Target, the DNA repair protein RecO from the Bacteroidota/Chlorobiota group: MVTDNAIVLHSRRYADTSRIVVLLTETLGKVSVVAKGSRTPKSKVGGALEPLSLCRVSIYHRKNRELHTLGMAELTSVWKRNHTSFEHLQAGMIICRQALRTLPAEVSAPEIYEHFKVSLQQLDTVLPEEAYPHSVRVRVHLTHLLGFGLHPELLQRDEKLIKGAWVYVDVADGRIVGSSGYPLTIDSLQLLTADSWTSGQVPASVQTEVDGFLSRYFAHHLGGHSL

Starting design, an 88-residue minibinder: MSKIIEAFANHEKEQTNAALDFIEFRDISESVKRELKDLLRKFMEELEELVERMEKKGASDEEALKALRELIDKFAKKLRKVKFEDDD

The two are predicted to dock like this:
Amino acid sequence: MVTDNAIVLHSRRYADTSRIVVLLTETLGKVSVVAKGSRTPKSKVGGALEPLSLCRVSIYHRKNRELHTLGMAELTSVWKRNHTSFEHLQAGMIICRQALRTLPAEVSAPEIYEHFKVSLQQLDTVLPEEAYPHSVRVRVHLTHLLGFGLHPELLQRDEKLIKGAWVYVDVADGRIVGSSGYPLTIDSLQLLTADSWTSGQVPASVQTEVDGFLSRYFAHHLGGHSL
Amino acid sequence: MSKIIEAFANHEKEQTNAALDFIEFRDISESVKRELKDLLRKFMEELEELVERMEKKGASDEEALKALRELIDKFAKKLRKVKFEDDD
């Protein structure tokens, strides 16, 4: 039995009284566990297993298994803002989904764990209008941690490649190109490359563009294996 | 309909389905969950209707993108207005 710190990335129903929970652990990487009886009225762990939770867990880790058994879980996060607005809920979802889609199972990466832990702590400190920009910074920083960093020079490209209010960006290298790239508005480029966001609320349409670009960027550099 | 419109619509569909799944196990009241889910499902319906209408009309990319952005912004405003307990 292994005890570790963990972030709850995902939770879903399993059988009548249980859940399957995906954890990002500090020392064991991303681990899937069965939380037996976690949906019963007498559950001691149910409240600690919502997505975004930081917790201390014990895991009955079985060699050569992809699904393990949760022993104990104790909530260690006290979130004041992460469930107070739709913006915080959405940003938290984006961050957790990025880890789910990106990280390999059971590959120890304490540096990556720390990045996500700090990212969720910082999310709890921001105003609703800052939540989405924060989620962009988290994802861009993750590209650097994974070795295919998205660089700020995207905005330093030749202005003659701008098509009205649009540019095209090649998802393979992040360069502005004349055609056949992913279309982004100038506001979307600024959001992707800024170290901090000071322009107020991000329009939902800009969020859609940025999310779509980042999704394709990660898929390209990770080999598109989940398609 | 162009590849740009399809890409935006498909992305919004994927994000909306992810949000519906994510909300299920959040520690928020059941009435807030229901309100968010109802808005998200309504958005999906209107998105599908919009895409169909723009396709039948033979709308330009500019016309379709404007309509899509307006729909997204409309629902984003509604979702932001949903009251969680501590915002009163």

The site on RecO included a helical stretch bearing Phe86, Leu89 and Met93, a loop with Glu50 and Pro51, strands carrying Arg12, Arg13 and Arg19, and a helix around Thr208. The binder faced it with helices 1 and 3 and the loops following them. All structures were predicted, and each effect reflects a computed rating of the interface, not a measurement.

The first trial, R26V, was favored by the calculation and became the incumbent, the design to beat. In the loop after binder helix 1, arginine had formed a salt bridge with target Glu50 and hydrogen bonds to the backbone of Pro51 and Asn82. Valine only grazed the surface, while binder Phe25 gained packing on target Pro51. Perhaps the smaller residue let its neighbor settle, though the contacts do not fully explain the gain.

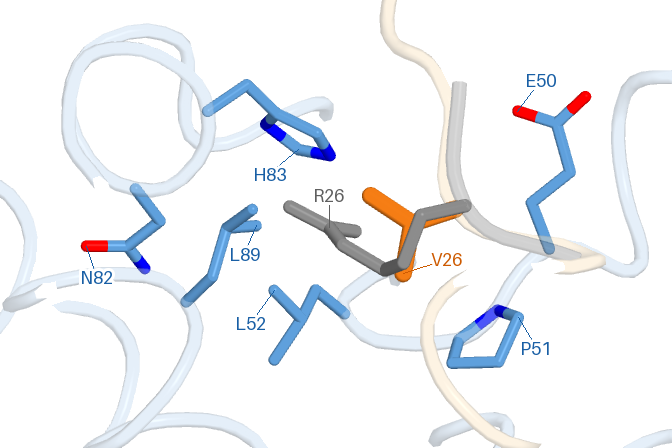
R26V, with the old side chain in gray, the new in orange, and target residues including Glu50, Pro51 and Asn82 in blue. Here and below, any dashes link polar atoms that lie close in one sampled model; the text goes by what most predictions agree on, which may be fewer bonds.

F8H made no real difference to the score. Phenylalanine in binder helix 1 had rested on target Thr208, whereas the more polar histidine found no steady partner.

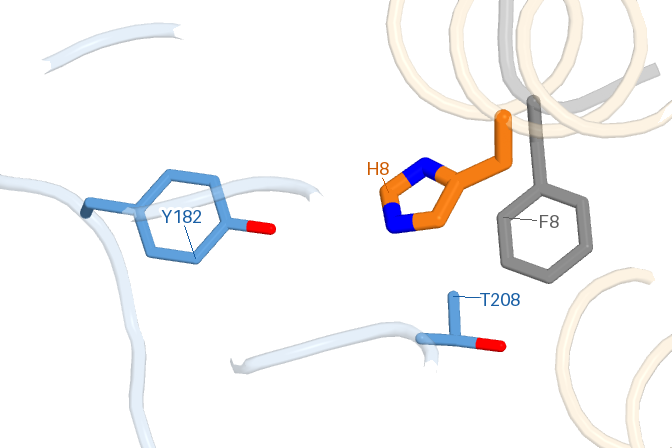
F8H beside target Tyr182 and Thr208.

With F8L, the calculation again had no preference. Leucine kept the hydrophobic character but only brushed target Tyr182 and Thr208, suggesting that the ring's packing contributed little.

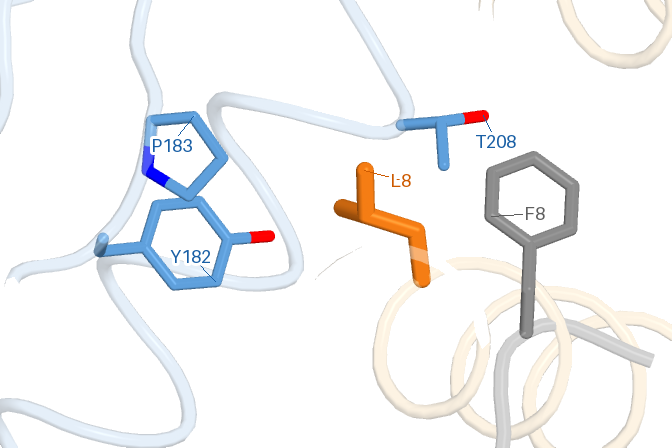
F8L near target Tyr182, Pro183 and Thr208.

R80I tied with the incumbent. In binder helix 3, isoleucine lay against target Glu87 and Gln201 just as arginine had, so the positive charge seemed dispensable. Elsewhere, binder Glu12 lost its hydrogen bond to target Thr208.

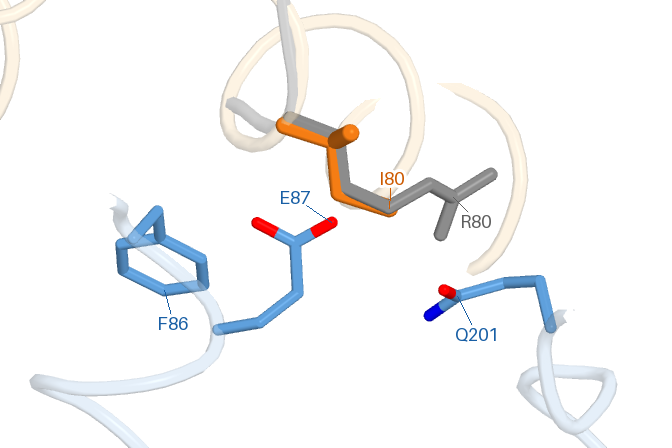
R80I with target Phe86, Glu87 and Gln201.

E14R was predicted to leave stability unchanged. Both side chains in binder helix 1 merely skimmed target Arg97, with arginine also reaching Leu227. The position was probably too peripheral for a charge reversal to matter.

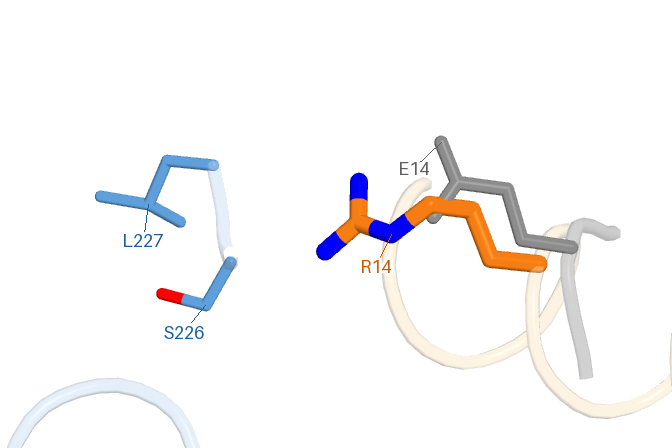
E14R near target Ser226 and Leu227.

The swap F84Y scored level with the incumbent. In the loop after binder helix 3, phenylalanine had covered target His83, Thr84, Ser85, Phe86 and Leu89. Tyrosine kept much of that packing and hydrogen-bonded to the Phe86 backbone, without net benefit.

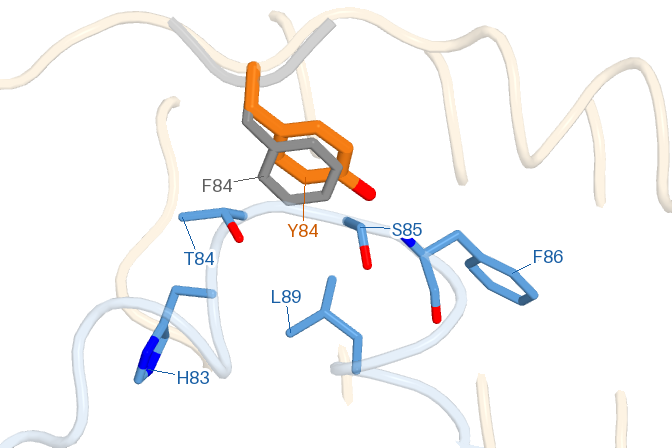
F84Y against target His83 to Phe86 and Leu89.

F84S was predicted to destabilize the complex severely. With serine, the binder could not be placed reliably, so its new contacts are unknown. Since tyrosine had been tolerated, the likely cause was the loss of a large ring over the target patch around Phe86 and Leu89.

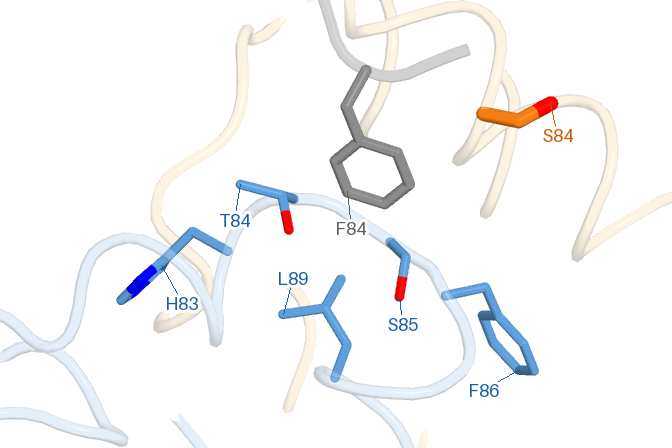
F84S laid onto the earlier design's pose, with target His83 to Phe86 and Leu89.

D27A was superior by the score and joined R26V in the incumbent. Aspartate in the loop after binder helix 1 had sat close to target Glu50, another negative charge. Alanine made only faint contact with Glu50 and His83, so relief from repulsion is the plausible explanation. Binder Phe8 also shifted from target Thr208 to Tyr182.

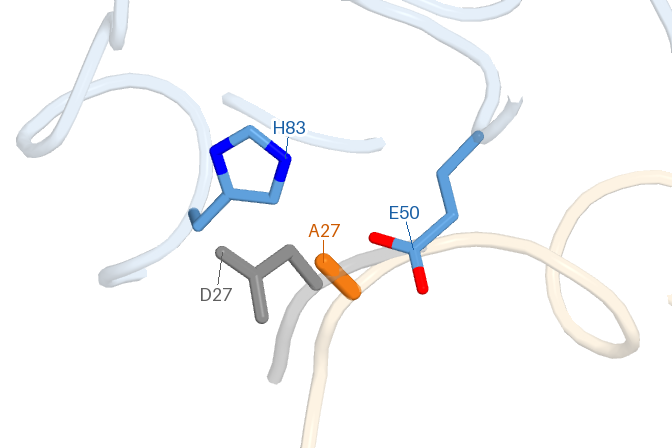
D27A beside target Glu50 and His83.

The calculation favored A19M, which was carried forward with the two earlier swaps. Alanine in binder helix 1 had reached only target Met93, whereas methionine also lay against Phe86, Leu89 and Gln90. Its long, flexible side chain probably filled space over this largely hydrophobic surface. Among other adjustments, binder Phe22 gained contact with target Cys96.

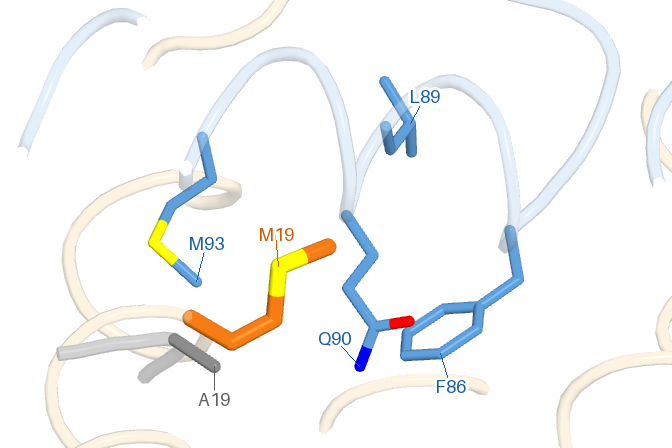
A19M with target Phe86, Leu89, Gln90 and Met93.

F25N was neither favored nor disfavored. The ring in binder helix 1 had spread over target Ser11, Arg12, Arg13, Arg19 and Pro51. Asparagine covered less, and binder Glu24 lost its salt bridge to target Arg13, but new hydrogen bonds from asparagine to target Arg19 and the Ser11 backbone may have compensated.

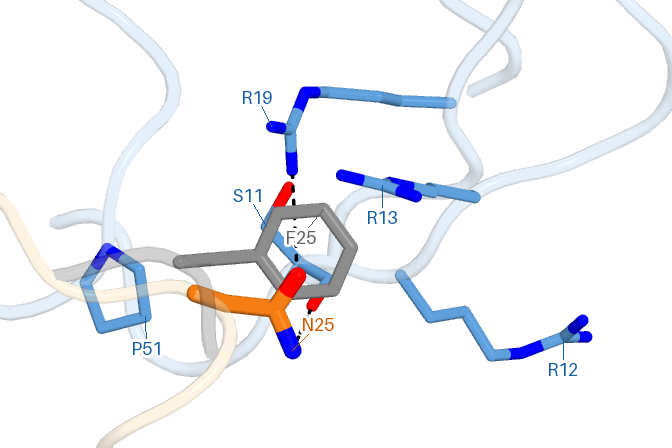
F25N against target Ser11, Arg12, Arg13, Arg19 and Pro51.

For A27G, the score held steady. Alanine had by now settled against target Glu50, and glycine traded that contact for a backbone hydrogen bond to the same residue. Both are small and uncharged, consistent with aspartate's charge having been the problem.

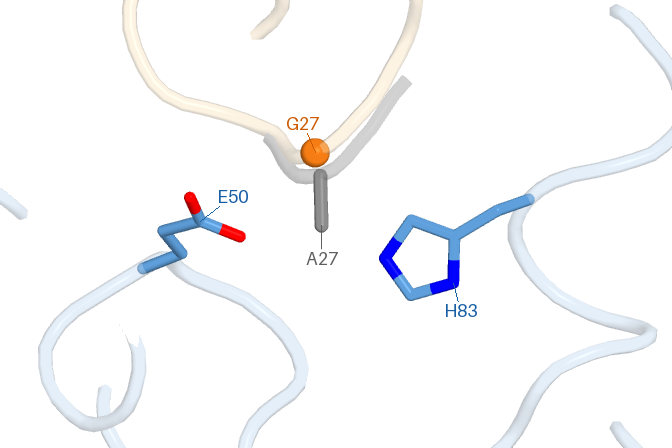
A27G beside target Glu50 and His83.

Tried on the updated incumbent, F8H was again neutral in the calculation. Histidine gave up the packing on target Thr208 and made only glancing contact with it and Glu209.

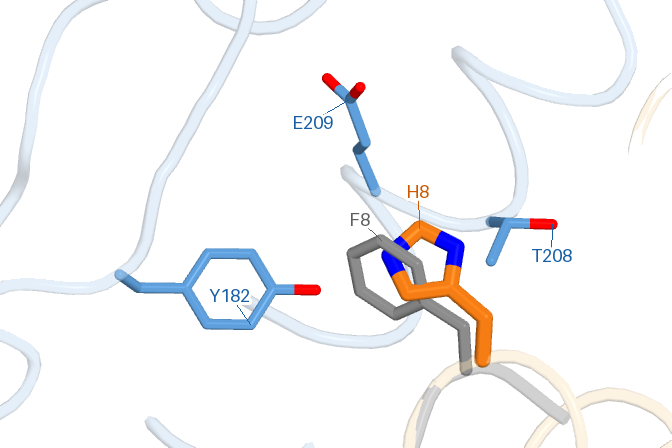
F8H near target Tyr182, Thr208 and Glu209.

F8R was neither superior nor inferior by the score. Arginine might have paired with target Glu209, but it only skirted that residue, Tyr182 and Pro183. No replacement at binder position 8 had engaged firmly, and none had mattered.

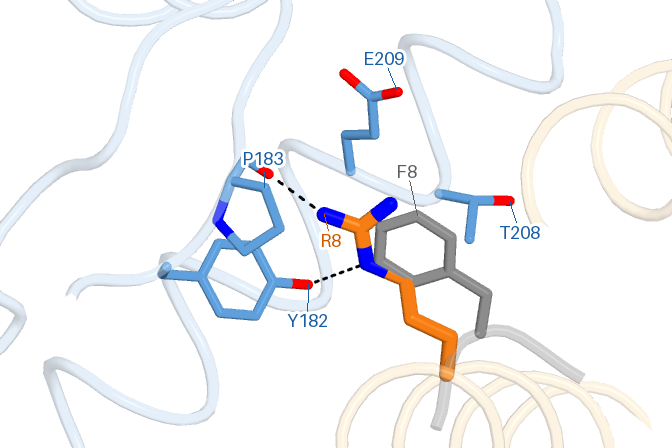
F8R near target Tyr182, Pro183, Thr208 and Glu209.

Q15N had no appreciable effect on predicted stability. Glutamine in binder helix 1 had hydrogen-bonded to target Asp211. Asparagine, one carbon shorter, lost that bond and lightly touched target Met93 and Arg97, implying that the bond was worth little.

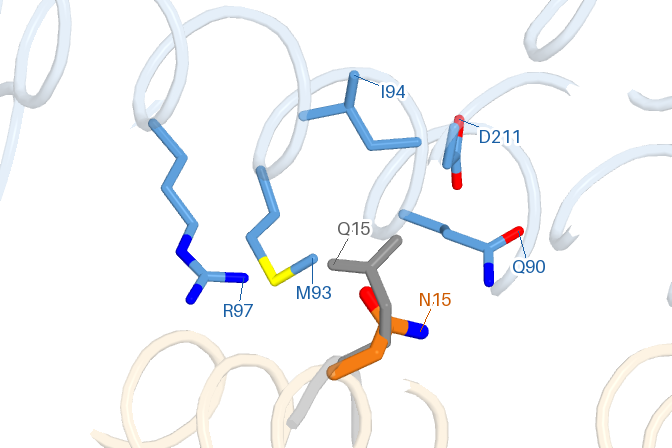
Q15N with target Met93, Arg97 and Asp211.

The calculation rated F25Y on a par with the incumbent. Tyrosine retained packing on target Ser11, Arg12 and Pro51, dropped the contact with Arg19, and hydrogen-bonded to the Arg13 backbone. This partly polar surface apparently accepted either packing or hydrogen bonding.

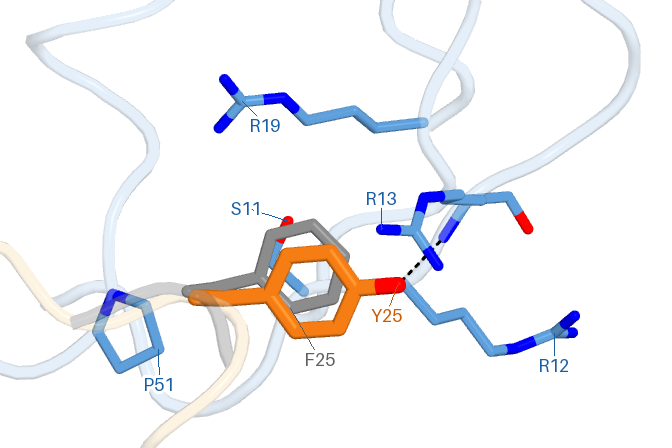
F25Y against target Ser11, Arg12, Arg13, Arg19 and Pro51.

F22A was disfavored by the calculation. Phenylalanine in binder helix 1 had nestled among target Pro51, Leu52, Met93 and Cys96, of which alanine reached only Met93. Binder Val26 and Phe84 also lost contacts. A new salt bridge between binder Glu14 and target Arg97 apparently could not offset the lost hydrophobic packing.

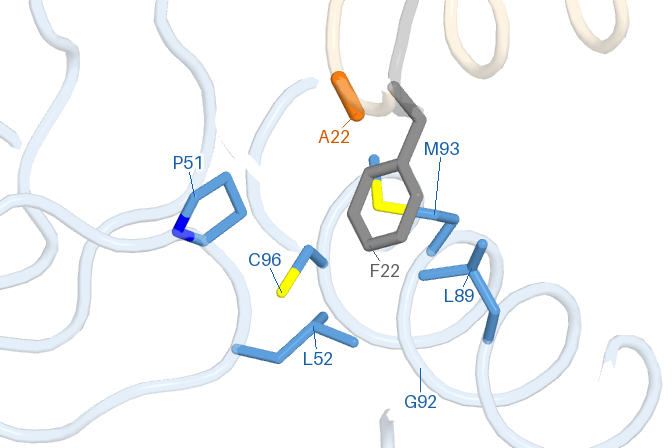
F22A with target Pro51, Leu52, Met93 and Cys96.

Q15L left the score essentially where it was. Leucine exchanged glutamine's hydrogen bond to target Asp211 for packing on Met93. As with asparagine, losing that bond carried no evident cost.

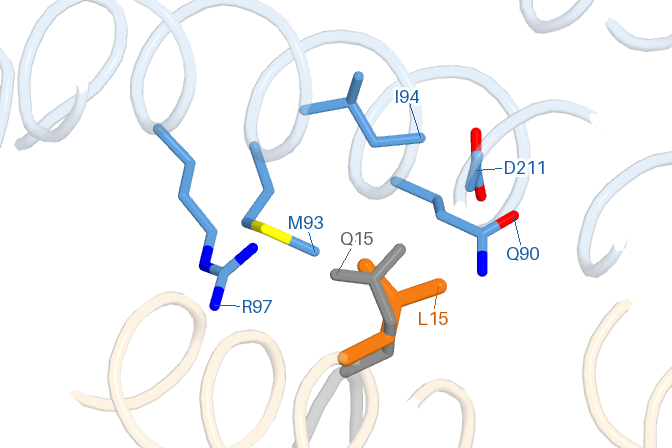
Q15L with target Met93, Arg97 and Asp211.

The best design combined R26V, D27A and A19M. It was far superior to the start by the score, and its interface was predicted with confidence.

Final design: MSKIIEAFANHEKEQTNAMLDFIEFVAISESVKRELKDLLRKFMEELEELVERMEKKGASDEEALKALRELIDKFAKKLRKVKFEDDD

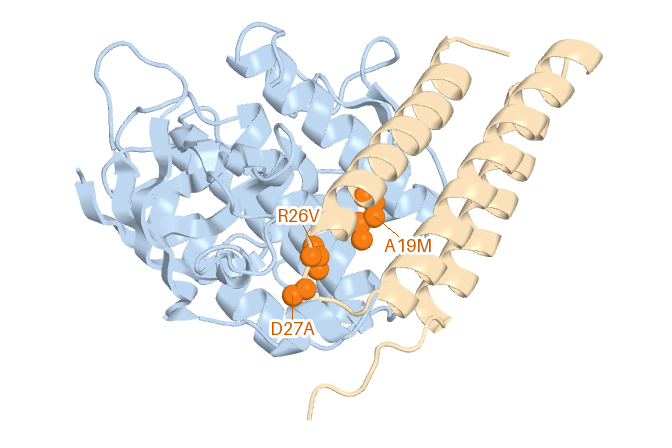
The whole final complex, with the target in pale blue, the binder in pale orange, and side chains that differ from the start as orange spheres.

The predictions favor a binder that covers this target's hydrophobic surface with large side chains at three positions. Binder position 84 needs an aromatic ring, phenylalanine or tyrosine, over the target stretch from His83 to Leu89. Position 22 needs bulk such as phenylalanine against target Pro51, Leu52, Met93 and Cys96. Position 19 benefits from a long nonpolar residue such as methionine across target Phe86, Leu89 and Met93.

Near target Glu50, the predictions favor compact, uncharged binder residues: valine at 26, and alanine or glycine at 27. Binder positions 8, 14, 15, 25 and 80 tolerated every swap tried, and new hydrogen bonds did not by themselves raise predicted stability. The things to avoid are small side chains at binder positions 22 and 84, and a negative charge at 27.